The target was small ribosomal subunit protein bS16.

Target sequence: MSLKIRLSRGGAKKNPHYRIVVADSRSPRDGRFIERVGTYHPLRPKDADDRVNLDLDRIRHWMERGANPTDRIKRFLVDAGVLPRPTKFGAVPASPAEPEDTAAEPTA

Starting nanobody, numbered sequentially along its chain: EVQLAESGGGLVEPGGSLRLSCAASGRGFSIVRMGWGRQAPGKQRELVATIYLLGITEYVDSVKGRFTISRDNAKNTVYLQMNSLKPEDTAVYYCNALYQYGTGKAYDSWGQGTQVTVSS

Backbone model:
């Protein structure tokens, strides 16, 4: 048995939503799953705080137990800072005003 | 709001060692990753070392083999062991943490910095 972390389709035809789920790799993609660990709303703006929601404590739990994220889930984890980017490590902007993958810089 | 407390900086001769510590404190947060950046006079701040949620570590090339990042998850504390220090390592070293409340948006925080000076 191998576990995957993958997208599972939900939502309406014009308003698709995805669940991010832990499932047995042998289960149908949109079928039975063990746990929902996030959501993905592709129609929301790219910079929306709730476009991708990840329960990192549960994702950590399952990955420590061998769950393998699909490539799309890996991208979400990289954007969330859970996994290293494949690009060059080291660069940080000299000024705190420049946005990166987070939009949460204080304005004070 | 997460607070970051750095310690361990100082003056050391070339070839010497220092160990930096940084503790994250606050309520209701989970650490996604922690790390260290540095800013030398007249230069941009650069990342030095990072330890990720699952324990993967990364280092900038200039410190590989000399610096080691480690952590104590029970204390939300990260350490940077700096060996074989060179004058070019002279900089203010800043603790960095990416953390989350529940699910959703993660927040990035930097400490106040601790001075490391490598000079004879």
């Amino acid at each position: 048995m191998s576990l995957k972390i993958r997208l599972s389709r939900g939502g309406a035809k014009k308003n698709p939503h995805y669940r991010i789920v832990v499932a047995d790799s042998r289960s149908p993609r949109d079928g039975r799953f063990i746990e929902r660990v996030g959501t993905y709303h592709p129609l929301r703006p790219k910079d929306a705080d709730d476009r991708v929601n990840l329960d990192l404590d549960r994702i950590r739990h399952w990955m420590e137990r061998g769950a393998n994220p699909t490539d799309r889930i890996k991208r979400f984890l990289v954007d969330a800072g859970v996994l290293p980017r494949p690009t060059k490590f080291g660069a940080v902007p000299a000024s705190p005003a420049e946005p990166e993958d987070t939009a949460a810089e204080p304005t004070a | 709001e997460v607070q970051l407390a750095e310690s361990g900086g100082g003056l050391v001769e070339p070839g010497g060692s220092l160990r930096l510590s940084c503790a994250a404190s606050g309520r209701g947060f989970s650490i996604v990753r922690m790390g260290w950046g540095r800013q030398a006079p007249g230069k941009q701040r650069e990342l030095v070392a990072t330890i990720y949620l699952l324990g993967i570590t990364e280092y900038v090339d200039s410190v590989k083999g000399r610096f080691t990042i480690s952590r104590d998850n029970a204390k939300n504390t990260v350490y940077l062991q700096m060996n074989s220090l060179k004058p070019e390592d002279t900089a203010v070293y800043y603790c960095n943490a990416l953390y989350q409340y529940g699910t959703g948006k993660a927040y990035d925080s930097w400490g106040q910095g601790t001075q490391v000076t490598v000079s004879s």

All structures and binding effects described here were predicted by computation, and none was measured.

The first step made the substitution T103I in the binder's CDR3, where the threonine lay against target L54 and D55. Predicted affinity decreased, and the starting sequence remained the working design. The isoleucine kept only the contact with D55. Replacing a hydroxyl with hydrocarbon may have been a poor trade beside an aspartate.

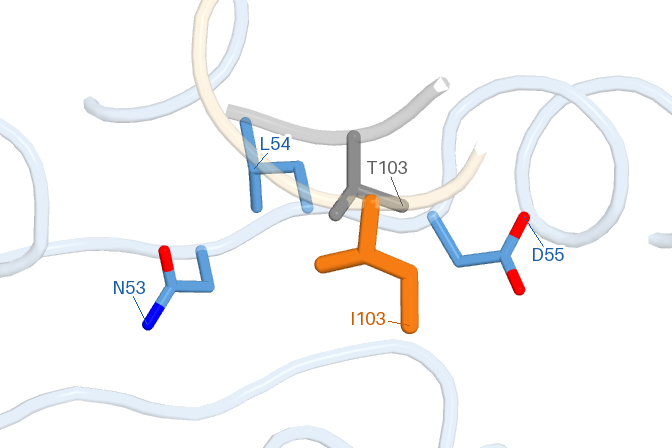
T103I beside target N53, L54 and D55, with the old side chain in gray, the new one in orange and target residues in blue. Dashes in these pictures mark polar contacts in a single prediction; some don't hold up in repeat predictions, and the text doesn't count them.

Next came L53G+D108W. The CDR2 leucine had rested on target R60 and V82, while the CDR3 aspartate had no stable partner. The pair decreased predicted affinity and was dropped. Glycine scarcely reached the leucine's neighbors, and tryptophan only grazed target A97 and E98. Lost hydrophobic packing at position 53 was a plausible cause, although the two substitutions were not separated.

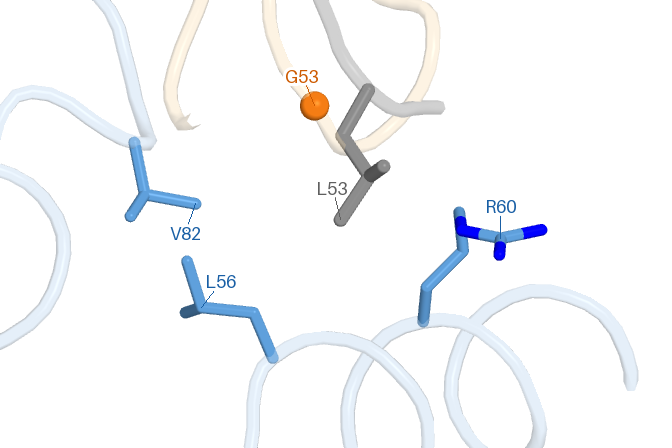
L53G with target L56, R60 and V82.

Y52I replaced a CDR2 tyrosine that lay across the target loop residues V82, L83 and P84. Predicted affinity decreased sharply, and the tyrosine stayed. The variant could not be placed reliably on the target, leaving no new contacts to interpret. A flat aromatic ring probably covered this nonpolar stretch in a way that a shorter, branched side chain could not.

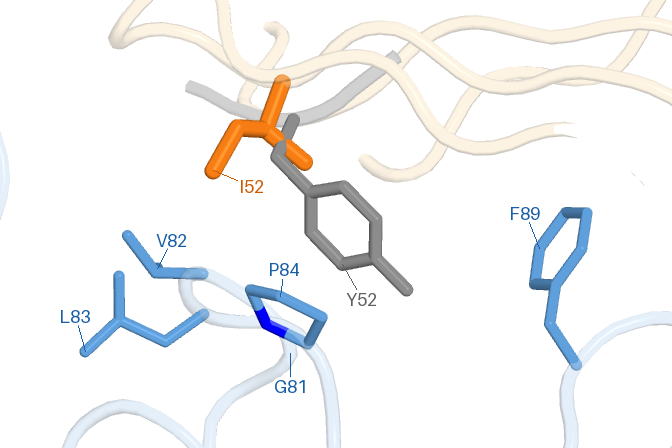
Y52I with target G81, V82, L83, P84 and F89.

In R33K+Y107E, the CDR1 arginine had only brushed target G81, and the CDR3 tyrosine had no lasting contact. Predicted affinity was essentially unchanged, and the pair was not adopted. The new residues were just as peripheral as the old. The binder shifted, losing framework contacts from L47 to target G90 and from W110 to target V92, which suggested that these contributed little or were compensated.

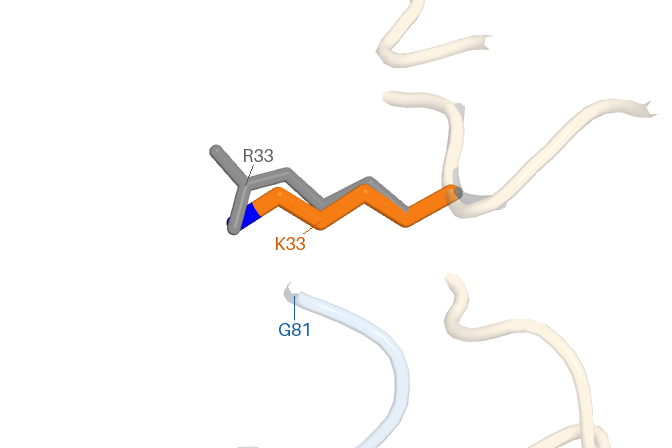
R33K near target G81, with the old binder superimposed on the new pose.

The following step combined L54N+A106D. Binder L54, in CDR2, had leaned on R60 and M63 of a target helix, whereas A106 in CDR3 made no regular contact. A large decrease in predicted affinity ruled the pair out. No dependable pose emerged. A polar amide would be a poor partner for methionine and the hydrocarbon stem of arginine, but the added aspartate could have shared the blame.

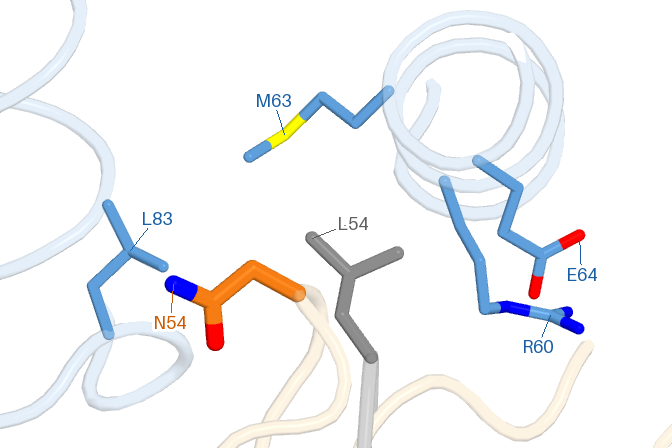
L54N with target R60, M63, E64 and L83.

L53F returned to the CDR2 leucine that touched target R60 and V82. Predicted affinity increased, and this variant became the working design. The phenylalanine kept both contacts and reached target I59 and M63 as well. As the binder settled into a new position, its I31 backbone formed a hydrogen bond to target R60, its R33 bonded to the backbone of target G81, and its L98 met the same glycine, although binder L47 lost contact with target G90. The ring probably filled a hydrophobic hollow between helix and loop that leucine had only partly occupied.

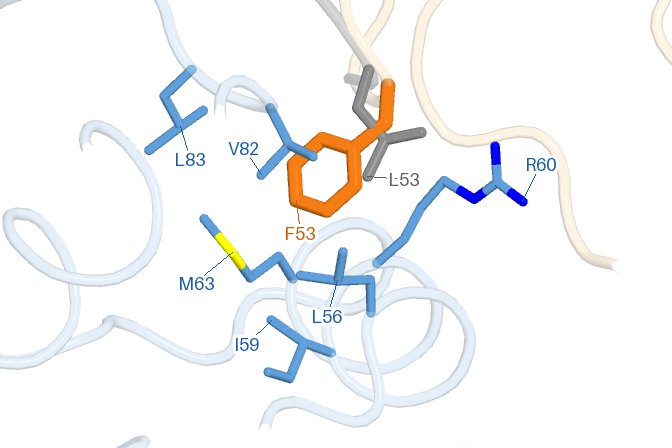
L53F among target L56, I59, R60, M63, V82 and L83.

S30A+F53E changed a CDR1 serine resting on target D57, together with the phenylalanine seated among target I59, R60, M63 and V82. Predicted affinity decreased steeply, so both residues were retained. The model offered no trustworthy arrangement of the complex. Glutamate might seem a natural partner for R60, but the surroundings were mostly nonpolar, and burying a charge there probably cost more than any ion pair could return. The share due to S30A was unknown.

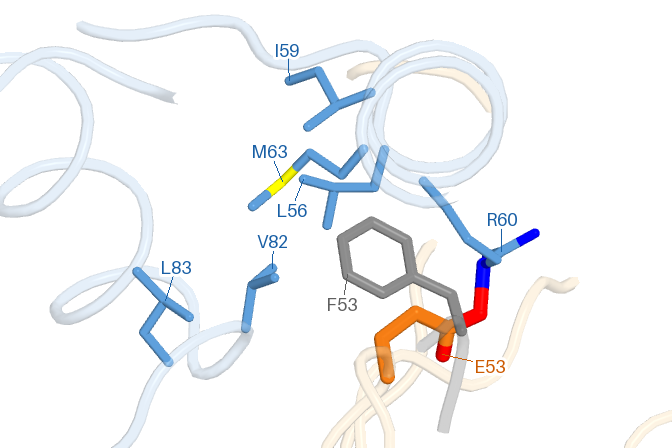
F53E with target L56, I59, R60, M63, V82 and L83.

L98F enlarged a CDR3 leucine that sat against target G81. The result was a decrease in predicted affinity, and leucine was kept. The phenylalanine touched target A80 instead of G81. Because glycine has no side chain, the binder met the target's backbone directly here, and there may have been no hollow to receive a ring.

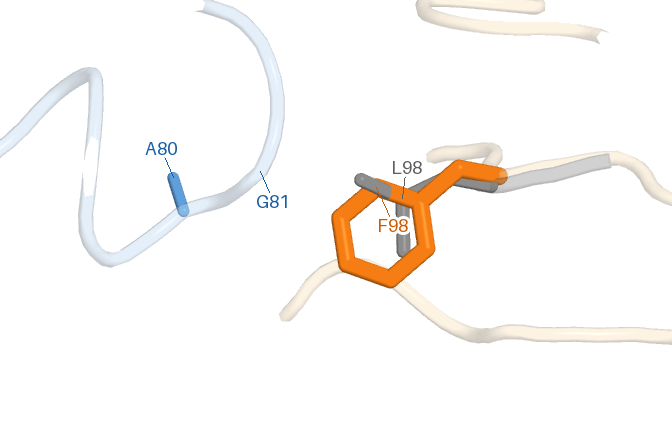
L98F beside target A80 and G81, with the old binder overlaid on the new pose.

S30N+G104N introduced two amides, one for the serine touching target D57 and one for a CDR3 glycine at the fringe of target L54. Predicted affinity decreased, leaving the working design as it was. Binder N30 now met target L56, and N104 met target V52. The binder moved and lost the hydrogen bonds made by its I31 and R33. Two polar groups had ended up against hydrophobic partners, which may have made the new contacts a poor exchange.

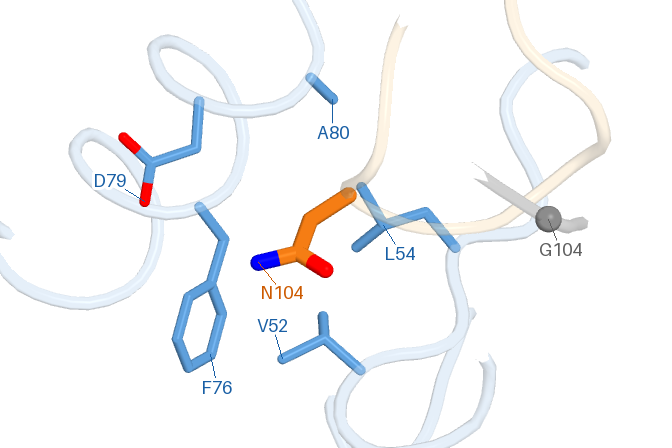
G104N with target V52, L54, F76, D79 and A80, the old binder being laid onto the new pose.

G102T+T103Y altered neighboring residues in CDR3. The glycine had barely reached target L54 and D55, while the threonine lay against both. Together the substitutions increased predicted affinity, and they joined L53F in the working design. T102 made only a glancing contact with D55. Y103 extended over target G38, N53 and D55 and formed hydrogen bonds with target T39, including its backbone. Unlike the isoleucine tried earlier, tyrosine offered both a broad face and a polar tip able to reach the target's strands. That was the likelier source of the gain, though an effect of T102 on loop shape could not be excluded.

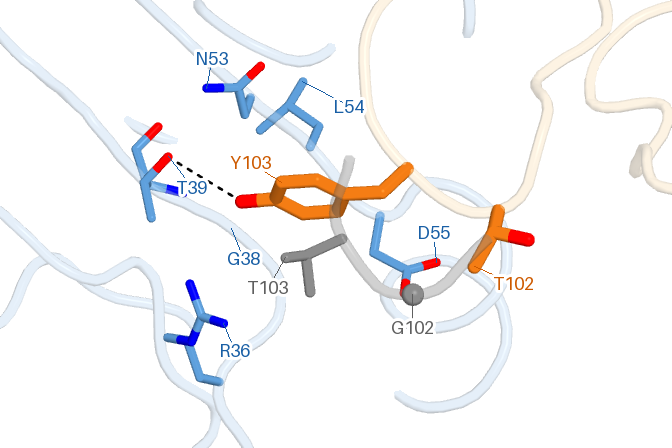
G102T+T103Y with target R36, G38, T39, N53, L54 and D55.

R33Y+E58Q replaced the arginine bonded to the backbone of target G81 and a CDR2 glutamate lying on target F89. Predicted affinity decreased greatly, and neither was carried forward. Y33 touched G81 without a hydrogen bond, and Q58 touched target P84 and F89. The binder shifted, breaking the contacts of its S30, V32 and Y52 with target D57, L56 and V82, respectively. The lost bond and loosened packing may both have mattered, but this step could not apportion the cost.

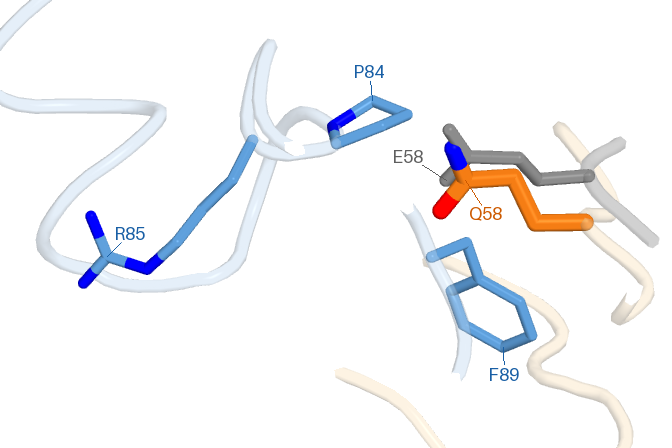
E58Q with target P84, R85 and F89.

The next pair was Q100L+D108N, both in CDR3. The glutamine had made hydrogen bonds to the backbone of target L54 and L56 while resting on L56, and the aspartate had no steady partner. This step brought a large decrease in predicted affinity and was set aside. Leucine still touched L56 but could form neither bond, and N108 merely skimmed target S95. The binder also moved, taking its S30 off target D57. The missing hydrogen bonds were the most evident explanation.

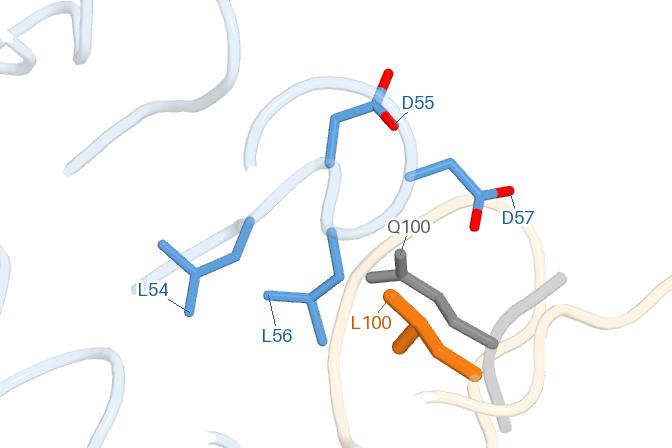
Q100L with target L54, D55, L56 and D57.

I56P put proline in place of a CDR2 isoleucine that touched target P84. Predicted affinity decreased sharply, so isoleucine remained. Proline contacted both target L83 and P84, but the pose changed, and CDR1 lost its contact with target D57 and its hydrogen bonds to target R60 and G81. Proline restricts the backbone and lacks an amide hydrogen, so it may have reshaped CDR2 enough to unseat the neighboring loop.

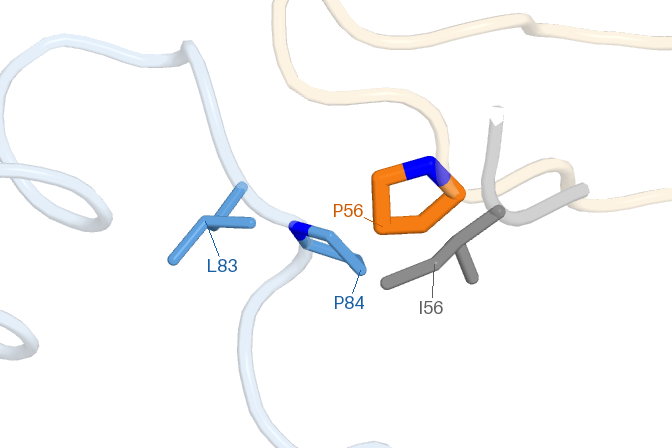
I56P beside target L83 and P84.

Y52R+E58Y exchanged the tyrosine spanning target V82, L83 and P84 and the glutamate next to target F89. The decrease in predicted affinity was large, and the pair was discarded. No binding pose could be assigned with confidence. Since Y52I alone had behaved similarly, removal of the ring at position 52 could have accounted for the result, leaving the effect of E58Y unresolved.

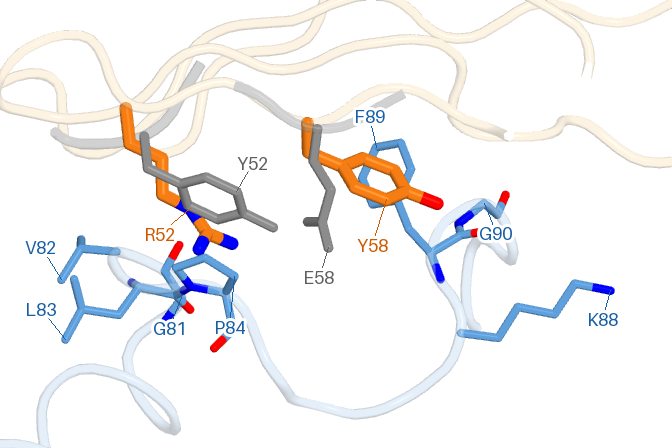
Y52R+E58Y with target G81, V82, L83, P84, K88, F89 and G90, the variant being placed on the earlier design's pose.

V32I added one carbon to a CDR1 valine that touched target L56 and V82. Predicted affinity decreased steeply, and the working design kept its valine. Isoleucine had the same partners, and binder K105 even gained a salt bridge with target D49. Crowding was conceivable, but the contacts did not explain the loss.

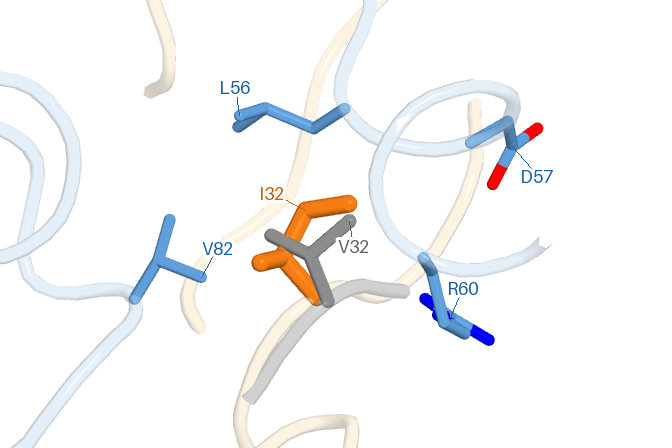
V32I with target L56, D57, R60 and V82.

Q100L was then tried alone, again removing the amide that bonded to the backbone of target L54 and L56. Predicted affinity again decreased greatly, and glutamine was retained. Leucine stayed against L56, but the binder shifted and CDR1 lost its links to target D57, R60 and G81. A new backbone hydrogen bond between binder G104 and target D49 did not compensate. Q100L was thus sufficient for a large loss without D108N, probably because the amide anchored the binder to the target's main chain.

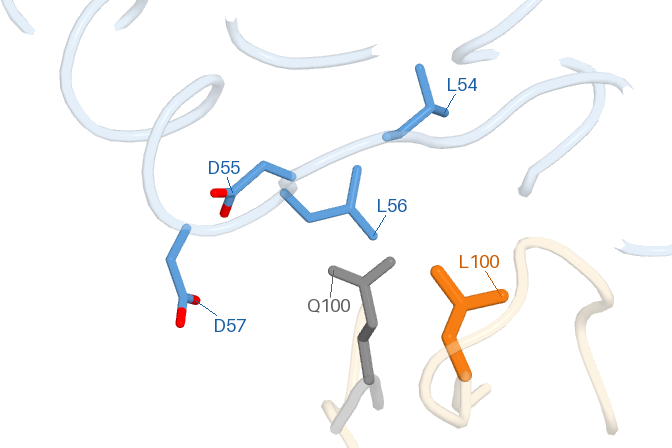
Q100L alone, with target L54, D55, L56 and D57.

F53W+E58L changed the phenylalanine among target I59, R60, M63 and V82, along with the glutamate on target F89. A large decrease in predicted affinity followed, and the pair was rejected. In a shifted pose, tryptophan kept all of the phenylalanine's partners, added target L56 and L77, and made a backbone hydrogen bond with V82. Binder L58 left F89 and hardly touched target P84. The larger ring may have strained the fit, or losing the glutamate may have outweighed its added contacts.

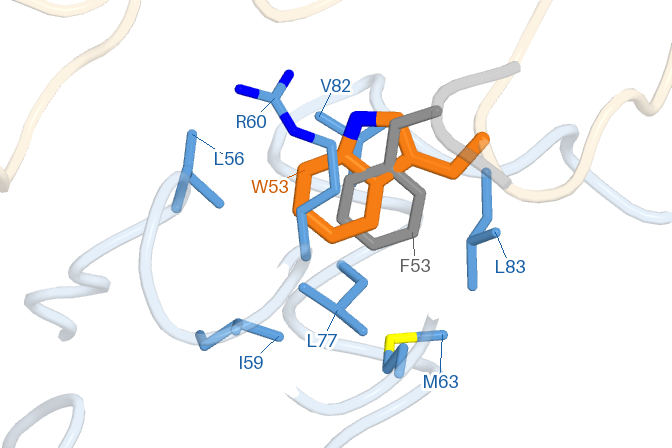
F53W among target L56, I59, R60, M63, L77, V82 and L83.

R33Y by itself replaced the arginine that donated a hydrogen bond to the backbone of target G81. Predicted affinity decreased, and arginine stayed. Tyrosine lay against G81 without that bond, and the repositioned binder lost CDR1 contacts with target L56, D57 and R60 while gaining others. The ring probably suited this spot less well than a flexible, basic side chain, consistent with the earlier tolerance of lysine. The loss was smaller than with R33Y+E58Q, suggesting that E58Q had carried a cost of its own.

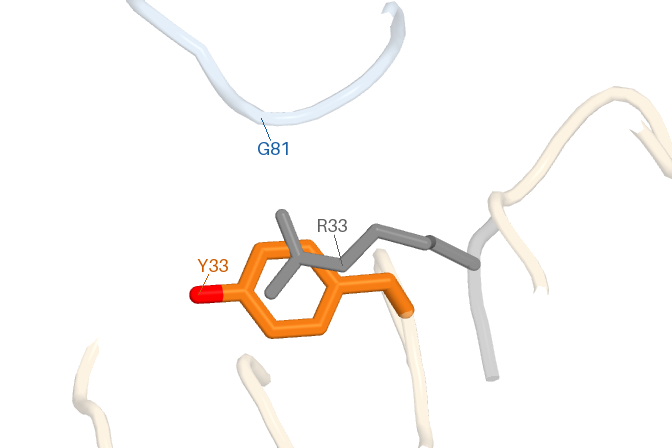
R33Y beside target G81.

The best design overall carried L53F+G102T+T103Y. Its predicted affinity showed a large increase over the start, and its interface was modelled with moderate confidence.

Final sequence: EVQLAESGGGLVEPGGSLRLSCAASGRGFSIVRMGWGRQAPGKQRELVATIYFLGITEYVDSVKGRFTISRDNAKNTVYLQMNSLKPEDTAVYYCNALYQYTYGKAYDSWGQGTQVTVSS

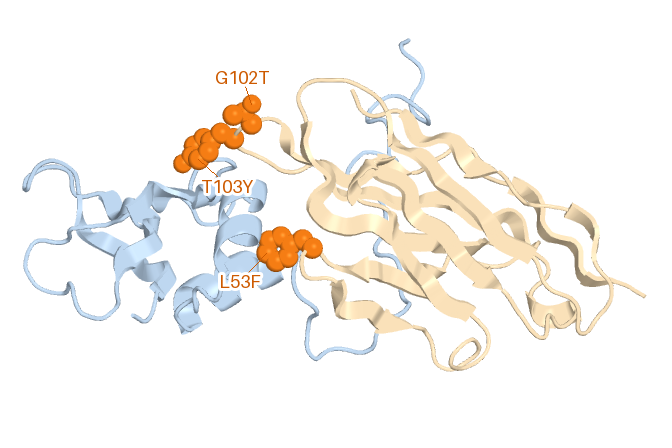
The final complex, with the target in pale blue, the binder in pale orange and side chains that differ from the start as orange spheres.

The predictions favored a binder with a well-fitted hydrophobic center and hydrogen bonds to the target's backbone around it. The center called for phenylalanine at binder position 53, against target I59, R60, M63 and V82, and tyrosine at 52, across target V82 to P84. Binder V32, I56 and L98, and probably L54, were best left as the aliphatic residues they were. The favored polar anchors were binder Q100 on the backbone of target L54 and L56, R33 on that of target G81, and Y103, accompanied by T102, reaching target T39. Binder E58 appeared worth keeping, although it was never changed alone.

The predictions argued against removing the ring at binder position 52, placing proline at 56, adding bulk at 32, 33 or 98, and trading the polar groups at 100 or 103 for plain hydrocarbon. Less certainly, because the evidence came from paired substitutions, they disfavored glycine, a charge or tryptophan at 53 and a polar residue at 54. Additional contacts were not enough to increase predicted affinity, and the favored substitutions extended the interface while leaving its main anchors in place.